# Reshaping a minibinder for a Panacea domain protein

The target is an antitoxin SocA-like Panacea domain-containing protein from Gammaproteobacteria: MHINQAGDYIILKLTEAFDEFNHLKLHKLLYYAQAWYLAFYGKKLFAEDFQAWIHGPINRTLYDRFVSTKSLYSDIERDDISPEFELNALSVQNRNHLDTILETDAKFSGVQLEEMTHKETPWIEARKGYRSSQRCEEPINAVVMREYYAARLKVNNDK

The starting design is an 82-residue minibinder: GLEEALRVVVEIIERTLEKIRERLPNARVDVYVYLERRDGGRYVAVSFIIDDGDDDYILRYFVDIDRLEVEEDFENYLDDFR

Predicted structure:
Amino acid sequence: MHINQAGDYIILKLTEAFDEFNHLKLHKLLYYAQAWYLAFYGKKLFAEDFQAWIHGPINRTLYDRFVSTKSLYSDIERDDISPEFELNALSVQNRNHLDTILETDAKFSGVQLEEMTHKETPWIEARKGYRSSQRCEEPINAVVMREYYAARLKVNNDK
Amino acid sequence: GLEEALRVVVEIIERTLEKIRERLPNARVDVYVYLERRDGGRYVAVSFIIDDGDDDYILRYFVDIDRLEVEEDFENYLDDFR
Repeated sequence: MHINQAGDYIILKLTEAFDEFNHLKLHKLLYYAQAWYLAFYGKKLFAEDFQAWIHGPINRTLYDRFVSTKSLYSDIERDDISPEFELNALSVQNRNHLDTILETDAKFSGVQLEEMTHKETPWIEARKGYRSSQRCEEPINAVVMREYYAARLKVNNDK
Repeated sequence: GLEEALRVVVEIIERTLEKIRERLPNARVDVYVYLERRDGGRYVAVSFIIDDGDDDYILRYFVDIDRLEVEEDFENYLDDFR
């Protein structure tokens, strides 16, 4: 599915629930949507890879959509949903997957989710060869993501 | 409360900007103040985004609204900013 459709769905669900969130959190929720889709289904939810920024995983298309009006710390609001967004264009499977991500991860702040990604292999591996402070836009490898998050399913199931 | 937490944040901003300008006089600094909810607590957070050309630094402080305690989170650990 397109990242902007998934983004608009998340904006819709969080604003319906009156949950305040910022641009940073939107990126992180979508990153985990990709991560767990790779773990569950073995394929990418979004065609574009996330980039390993100092702020954690960032989708370039989503960033470019908002950058002229909203920093990563700006709140995202209902009015930010694209006029072209159609809820019925999303499959039931994709809506259910995004709902599961929201139920699991929306309790965390964008900063907390970023902190989590900084400790996880996919982001760390993408930054190999960079200093910790160095600006980095390397793609986060989807094969590494699939392997890392799929292994976490086995650990959670064994508990 | 919130008003007192904001006064603490103003002091943090003044001191931190002085240190950044001393250490990184040519860096661009963006400062963001926002509400942060985590672990059942409410905070006034401040993030400093420091662009020193090829390098980016994130300095974050969290002021607990009720306790007025300051928590620091130094992404990319610029020990010299302490």

The binder lays a beta sheet across the target's loops and helices. Binder Tyr32, Tyr34, Ser47 and Ile49 gather around target Tyr73, while binder Arg38 and Arg60 reach an acidic helix bearing target Glu114 and Glu115. The binder's third strand and the loop before it meet a positively charged target loop, Arg131 to Arg135.

Every structure and binding outcome here comes from computation rather than experiment. Each mutant is made from, and compared with, the best design so far, called the working design.

## 1. Ile49 to Arg and Asp73 to Ala

Binder Ile49 rests against target His55 and Tyr73, and binder Asp73 lies near the similarly charged target Glu115. Does a mutant with Arg49 and Ala73 outperform the starting design? No, they are predicted to bind alike, and neither replacement is kept.

Ala73 removes one pairing of like charges, but Arg49 creates another with target Arg135. The effects may cancel, though new contacts from binder Asp39 and Tyr77 complicate that reading.

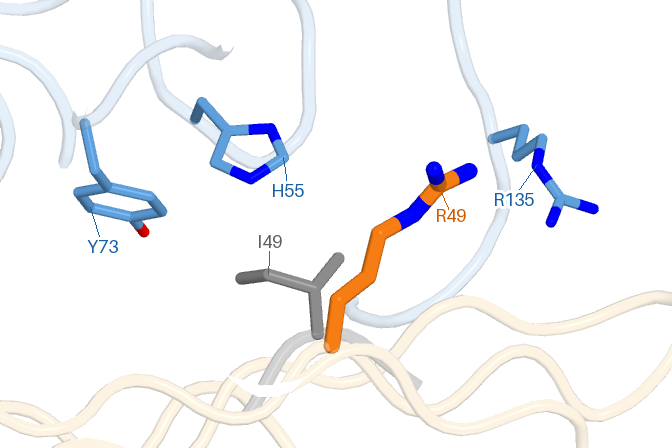
Ile49 to Arg beside target His55, Tyr73 and Arg135, with the old side chain gray, the new one orange and target residues blue. In every panel, a dashed line is a polar contact in that particular model; some don't hold up in repeat predictions, and the text doesn't count them.

## 2. Asp51 to Ser

Binder Asp51, on the second strand, forms a salt bridge with target Arg135. Is affinity lost or gained with serine? The predicted gain is large, and this mutant becomes the working design.

Ser51 only grazes Arg135, and binder Asp39 gains a hydrogen bond to target Gln112. These contacts hardly explain so large a gain. Perhaps Asp51 crowds too much negative charge beside binder Asp54 and Asp56.

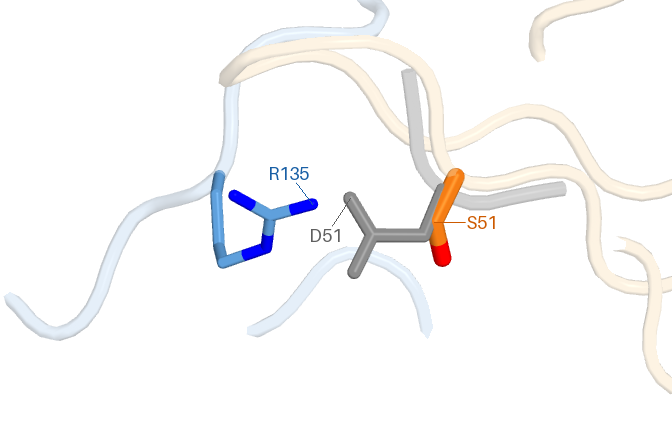
Asp51 to Ser beside target Arg135.

## 3. Ser47 to Phe

Binder Ser47 sits against target Tyr73. Does phenylalanine bring about stronger binding? No, modelled binding weakens sharply, so serine stays.

Phe47 touches target Tyr73 and Val111, but binder Arg38 loses its hold on target Gln112 and Glu115. The bulky ring probably finds room at the expense of more useful contacts.

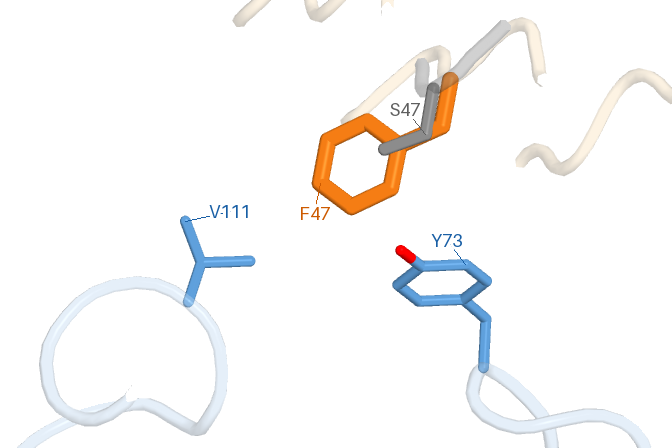
Ser47 to Phe with target Tyr73 and Val111.

## 4. Ala45 to Gly and Ser51 to Asp

Binder Ala45 has no lasting target contact, and Ser51 just brushes target Arg135. Is it true that a mutant with Gly45 and Asp51 binds more poorly? Yes, far more poorly in the prediction, and it is dropped.

The salt bridge to Arg135 returns, while binder Asp39 loses its bond to target Gln112. Undoing the earlier improvement could account for the loss, although glycine may also loosen the second strand.

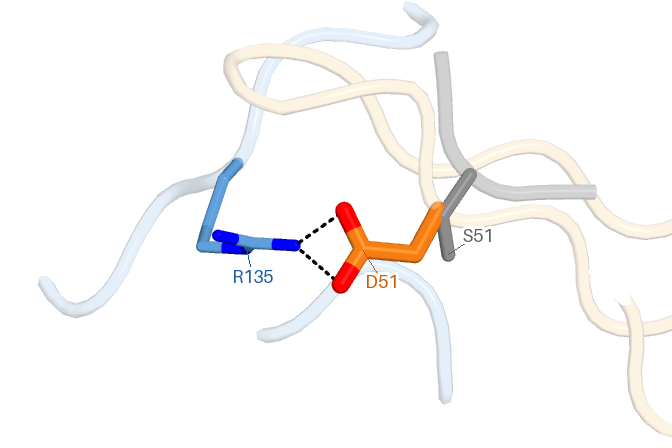
Ser51 to Asp beside target Arg135.

## 5. Asp55 to Trp

Binder Asp55, on the third strand, makes a salt bridge to target Arg131 and a hydrogen bond to target Ser133. Does tryptophan weaken or strengthen binding? It weakens predicted binding, so aspartate stays.

Trp55 lies against target Arg131, Ser133 and Gln134 but makes neither polar interaction. On this loop, broader contact seems a poor substitute for matched charge.

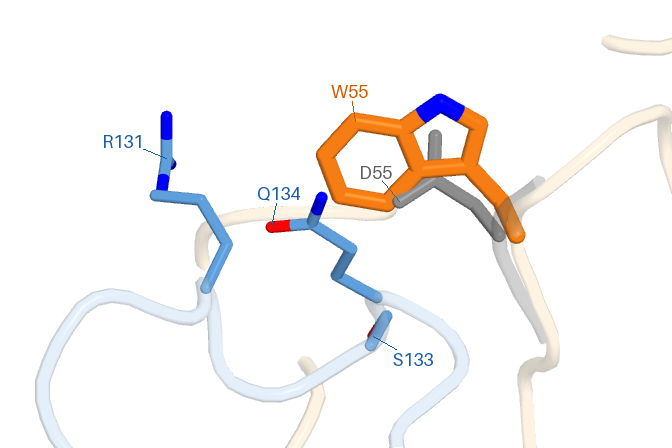
Asp55 to Trp with target Arg131, Ser133 and Gln134.

## 6. Arg38 to Glu

Binder Arg38, on the first strand, leans on target Gln112 and forms a salt bridge with target Glu115. Does the glutamate mutant outperform the working design? No, it is predicted to bind far more weakly and is set aside.

Glu38 only skims target Ser109 and Gln112, the binder shifts, and its Asp39 hydrogen bond disappears. Turning a negative charge toward an acidic helix is the likely cause.

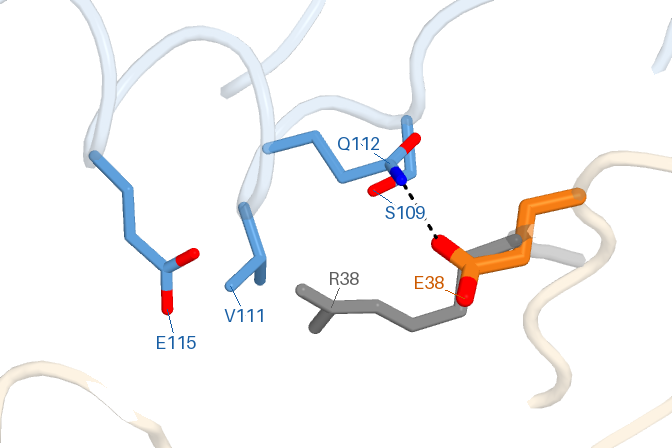
Arg38 to Glu with target Ser109, Val111, Gln112 and Glu115.

## 7. Asp73 to Val

Binder Asp73, on the fourth strand, holds its negative charge near target Glu115. Does the binder lose or gain affinity with valine? Neither, by the computation, and the working design stands.

Val73 makes only faint contact with Glu115. Removing the charge brings no clear benefit, which suggests that any repulsion here is mild.

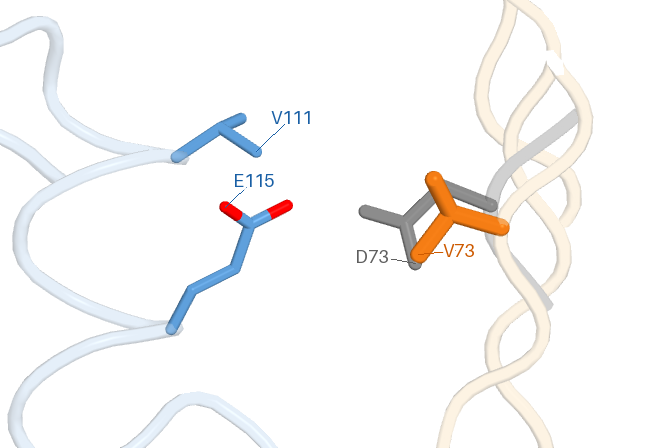
Asp73 to Val near target Val111 and Glu115.

## 8. Ser47 to Trp and Arg60 to Tyr

Binder Ser47 touches target Tyr73. Binder Arg60 hydrogen-bonds to that tyrosine, rests on target Val111 and forms a salt bridge with target Glu114. Do Trp47 and Tyr60 bring about stronger binding? No, predicted binding is much weaker, and both are discarded.

The mutant cannot be placed reliably on the target, so its contacts are unknown. Crowding and the lost positive charge are both plausible causes.

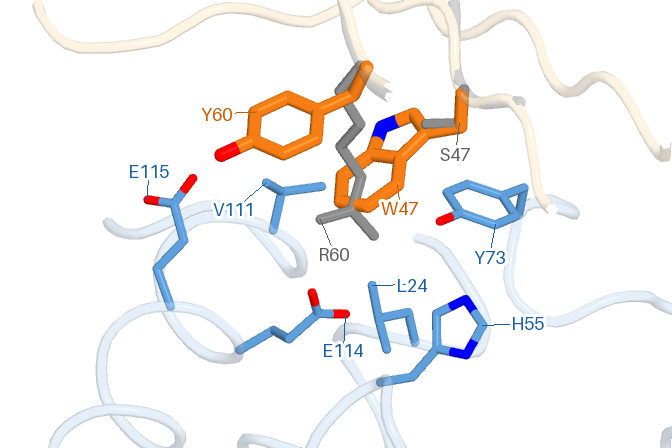
Arg60 to Tyr and Ser47 to Trp, laid onto the working design's pose, with target Leu24, His55, Tyr73, Val111, Glu114 and Glu115.

## 9. Asp56 to Glu

Binder Asp56 touches target Ile54, shares a backbone hydrogen bond with target Ser133 and forms a salt bridge with target Arg135. Is it true that the glutamate mutant binds more poorly? No, predicted binding is comparable, and aspartate stays.

Glu56 keeps all three interactions and adds some packing against Arg135. The position appears to accept an acid of either length.

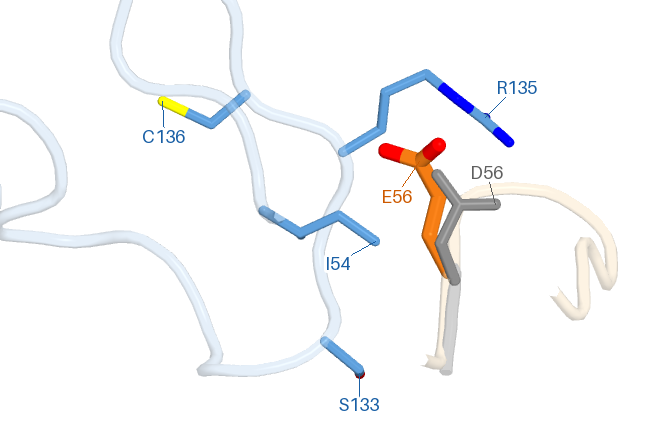
Asp56 to Glu with target Ile54, Ser133, Arg135 and Cys136.

## 10. Asn76 to Ile

Binder Asn76, in a loop, lightly touches target Ser132. Does isoleucine weaken or strengthen binding? Modelled binding holds steady, and the replacement is not kept.

Ile76 settles against target Ile54 and Ser133, while binder Asp39 loses its bond to target Gln112. The changes may offset each other, or both may matter little.

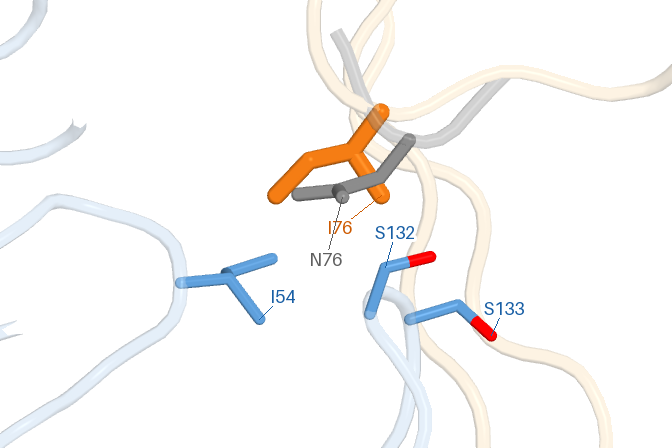
Asn76 to Ile with target Ile54, Ser132 and Ser133.

## 11. Tyr32 to Ala and Arg60 to Gly

Binder Tyr32 lies against target Ser71 and Tyr73, and binder Arg60 links target Tyr73, Val111 and Glu114. Does a mutant with Ala32 and Gly60 outperform the working design? No, its predicted binding falls far short, and it is dropped.

No dependable bound arrangement emerges. Removing two large side chains probably strips support from around target Tyr73, but their shares of the loss cannot be separated.

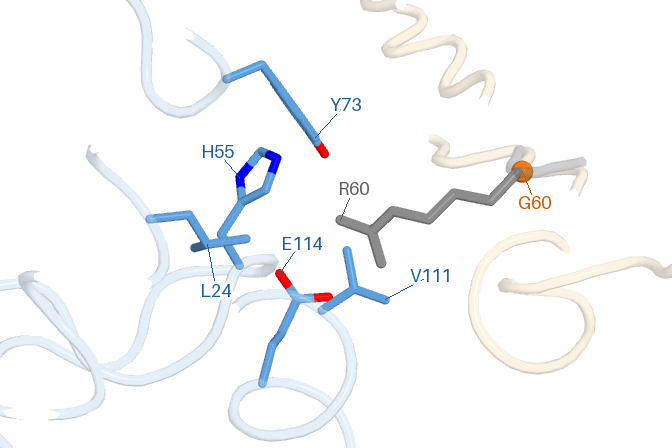
Arg60 to Gly, laid onto the working design's pose, with target Leu24, His55, Tyr73, Val111 and Glu114.

## 12. Asp56 to Tyr and Asn76 to His

Binder Asp56 engages target Ile54, Ser133 and Arg135, while binder Asn76 grazes target Ser132. Is affinity lost or gained with Tyr56 and His76? Predicted affinity falls, and neither is carried forward.

Tyr56 trades the Arg135 salt bridge for a hydrogen bond and packing, and His76 remains marginal. Binder Gly53 loses its backbone bond to Arg135, though binder Asp54 gains a hydrogen bond to target Gln134. The missing charge is a reasonable suspect, but it is not tested alone.

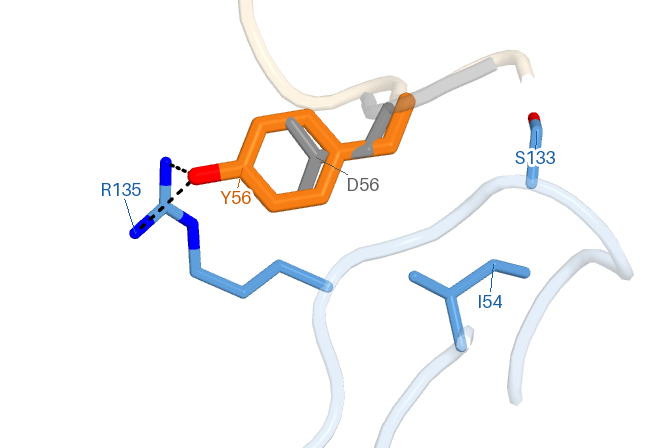
Asp56 to Tyr with target Ile54, Ser133 and Arg135.

## 13. Glu36 to Trp

Binder Glu36, on the first strand, hydrogen-bonds to target Ser109. Does tryptophan bring about stronger binding? No, computed binding weakens greatly, so glutamate stays.

The binder's placement becomes uncertain, leaving no contacts to interpret. A large ring may simply not fit where the flexible acid meets the serine.

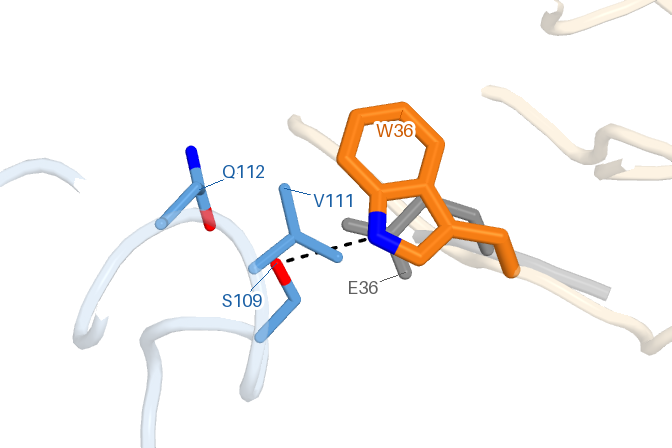
Glu36 to Trp with target Ser109, Val111 and Gln112.

## 14. Asp54 to Tyr

Binder Asp54, in a loop, bonds backbone to backbone with target Arg135. Is it true that the tyrosine mutant binds more poorly? Yes, it is predicted to, and it is set aside.

Tyr54 scarcely reaches Arg135, and the backbone bonds from binder positions 53 and 54 both vanish. Aspartate often favors tight turns, so it may help shape this loop for binding.

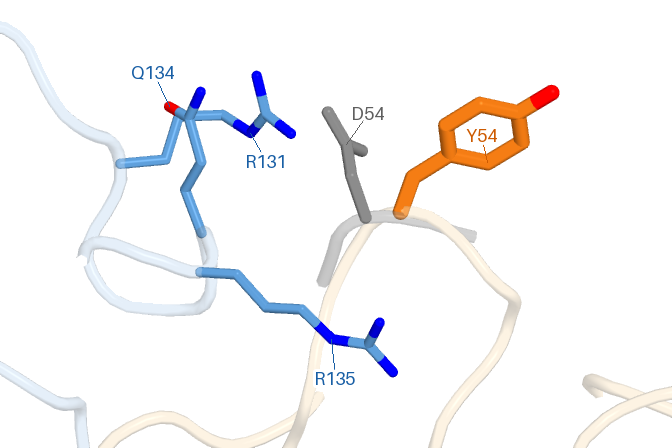
Asp54 to Tyr with target Arg131, Gln134 and Arg135.

## 15. Arg60 to Trp

Binder Arg60, on the third strand, contacts target Tyr73 and Val111 and pairs with the charge of target Glu114. Does tryptophan weaken or strengthen binding? It greatly weakens predicted binding, so arginine stays.

Trp60 still hydrogen-bonds to Tyr73 and touches Val111 and Glu114, and binder Glu36 and Phe62 add packing. The salt bridge is gone, however, which suggests that charge matters more here than extra surface.

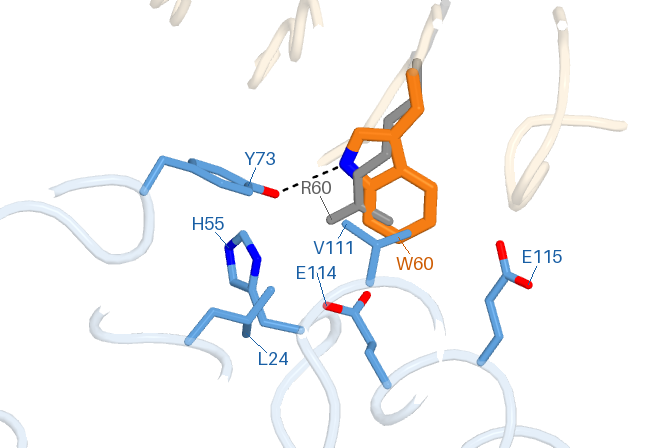
Arg60 to Trp with target Leu24, His55, Tyr73, Val111, Glu114 and Glu115.

## 16. Arg38 to Tyr and Glu75 to Asn

Binder Arg38 contacts target Gln112 and Glu115. Binder Glu75, in a loop, sits near that same acid and hydrogen-bonds to target His118. Does a mutant with Tyr38 and Asn75 outperform the working design? No, its modelled binding is far weaker, and it is dropped.

Asn75 keeps the His118 bond and Tyr38 still touches Gln112, but the Glu115 salt bridge and binder Asp39's hydrogen bond are lost. New packing elsewhere does not compensate. Losing arginine is the likelier cause, in line with mutant 6, though Asn75 may contribute.

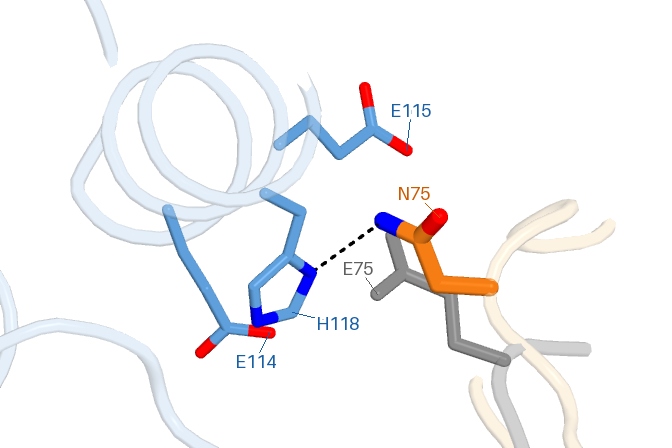
Glu75 to Asn with target Glu114, Glu115 and His118.

## 17. Leu35 to Lys

Binder Leu35, on the first strand, makes no consistent target contact. Does the binder lose or gain affinity with lysine? It gains predicted affinity, and this mutant becomes the working design.

Lys35 forms a salt bridge with target Glu20, while binder Asp39 loses its bond to target Gln112. The long, positive side chain probably helps by reaching an acid that leucine leaves unused.

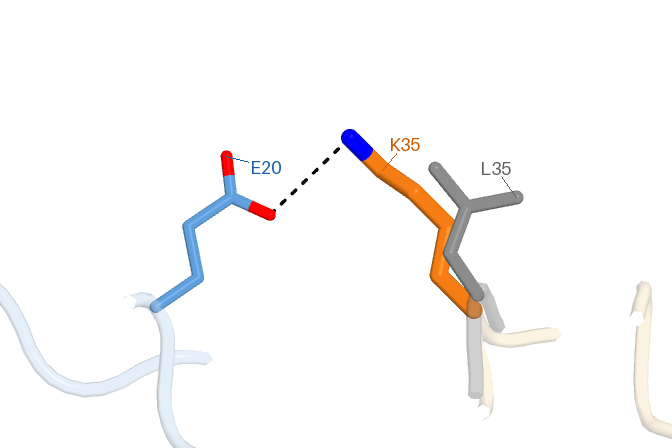
Leu35 to Lys beside target Glu20.

## 18. Ile49 to Glu and Glu72 to Ala

Binder Ile49 now rests on target Tyr73, and binder Glu72, on the fourth strand, has no lasting target contact. Do Glu49 and Ala72 bring about stronger binding? Yes, stronger binding is predicted, and both are kept.

Glu49 touches and hydrogen-bonds to target His55 and Tyr73, while Ala72 has no steady partner. At target Arg135, binder Ser51 gains a hydrogen bond and binder Asp56 adds packing. Glutamate plausibly suits the polar groups on the two target rings, but neither replacement can be credited alone.

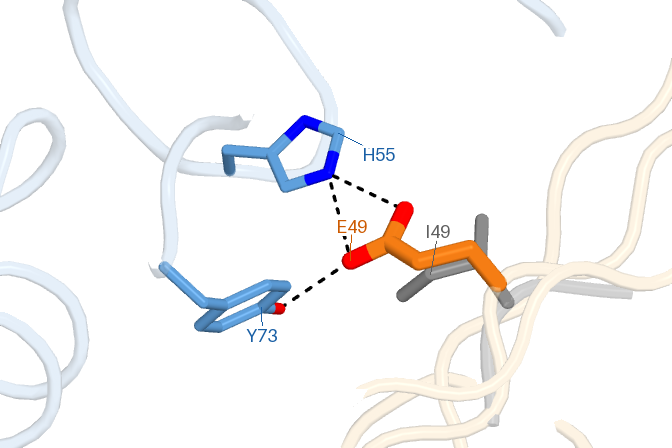
Ile49 to Glu with target His55 and Tyr73.

## What this target wants from a binder

The best design carries Leu35 to Lys, Ile49 to Glu, Asp51 to Ser and Glu72 to Ala: GLEEALRVVVEIIERTLEKIRERLPNARVDVYVYKERRDGGRYVAVSFEISDGDDDYILRYFVDIDRLEVEADFENYLDDFR

It is predicted to bind far better than the starting design, with a confidently modelled interface.

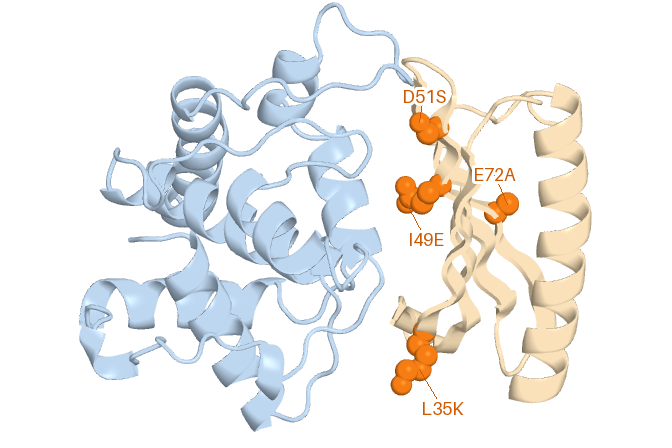
The final complex, with the target pale blue, the binder pale orange and side chains that differ from the start as orange spheres.

The predictions favor positive side chains opposite the target's acids: binder Arg38 for Glu115, Arg60 for Glu114 and Lys35 for Glu20. Around target Tyr73, they favor a small binder residue at 47 and glutamate at 49, the latter tested only alongside Ala72. Binder Tyr32, Tyr34 and Ile58 supply packing, though none is tested alone, and binder Glu36 bonds to target Ser109.

Along the target's Arg131 to Arg135 loop, the favored binder keeps the backbone bonds of Gly53 and Asp54, aspartate at 55 and either acid at 56. A salt bridge is no guarantee of benefit, since serine at 51 is predicted to do far better than aspartate.

The main things to avoid are losing either interface arginine, 38 or 60, and trading polar contacts for bulky rings. Every mutant that introduces phenylalanine, tyrosine or tryptophan has weaker predicted binding, even when it adds contacts.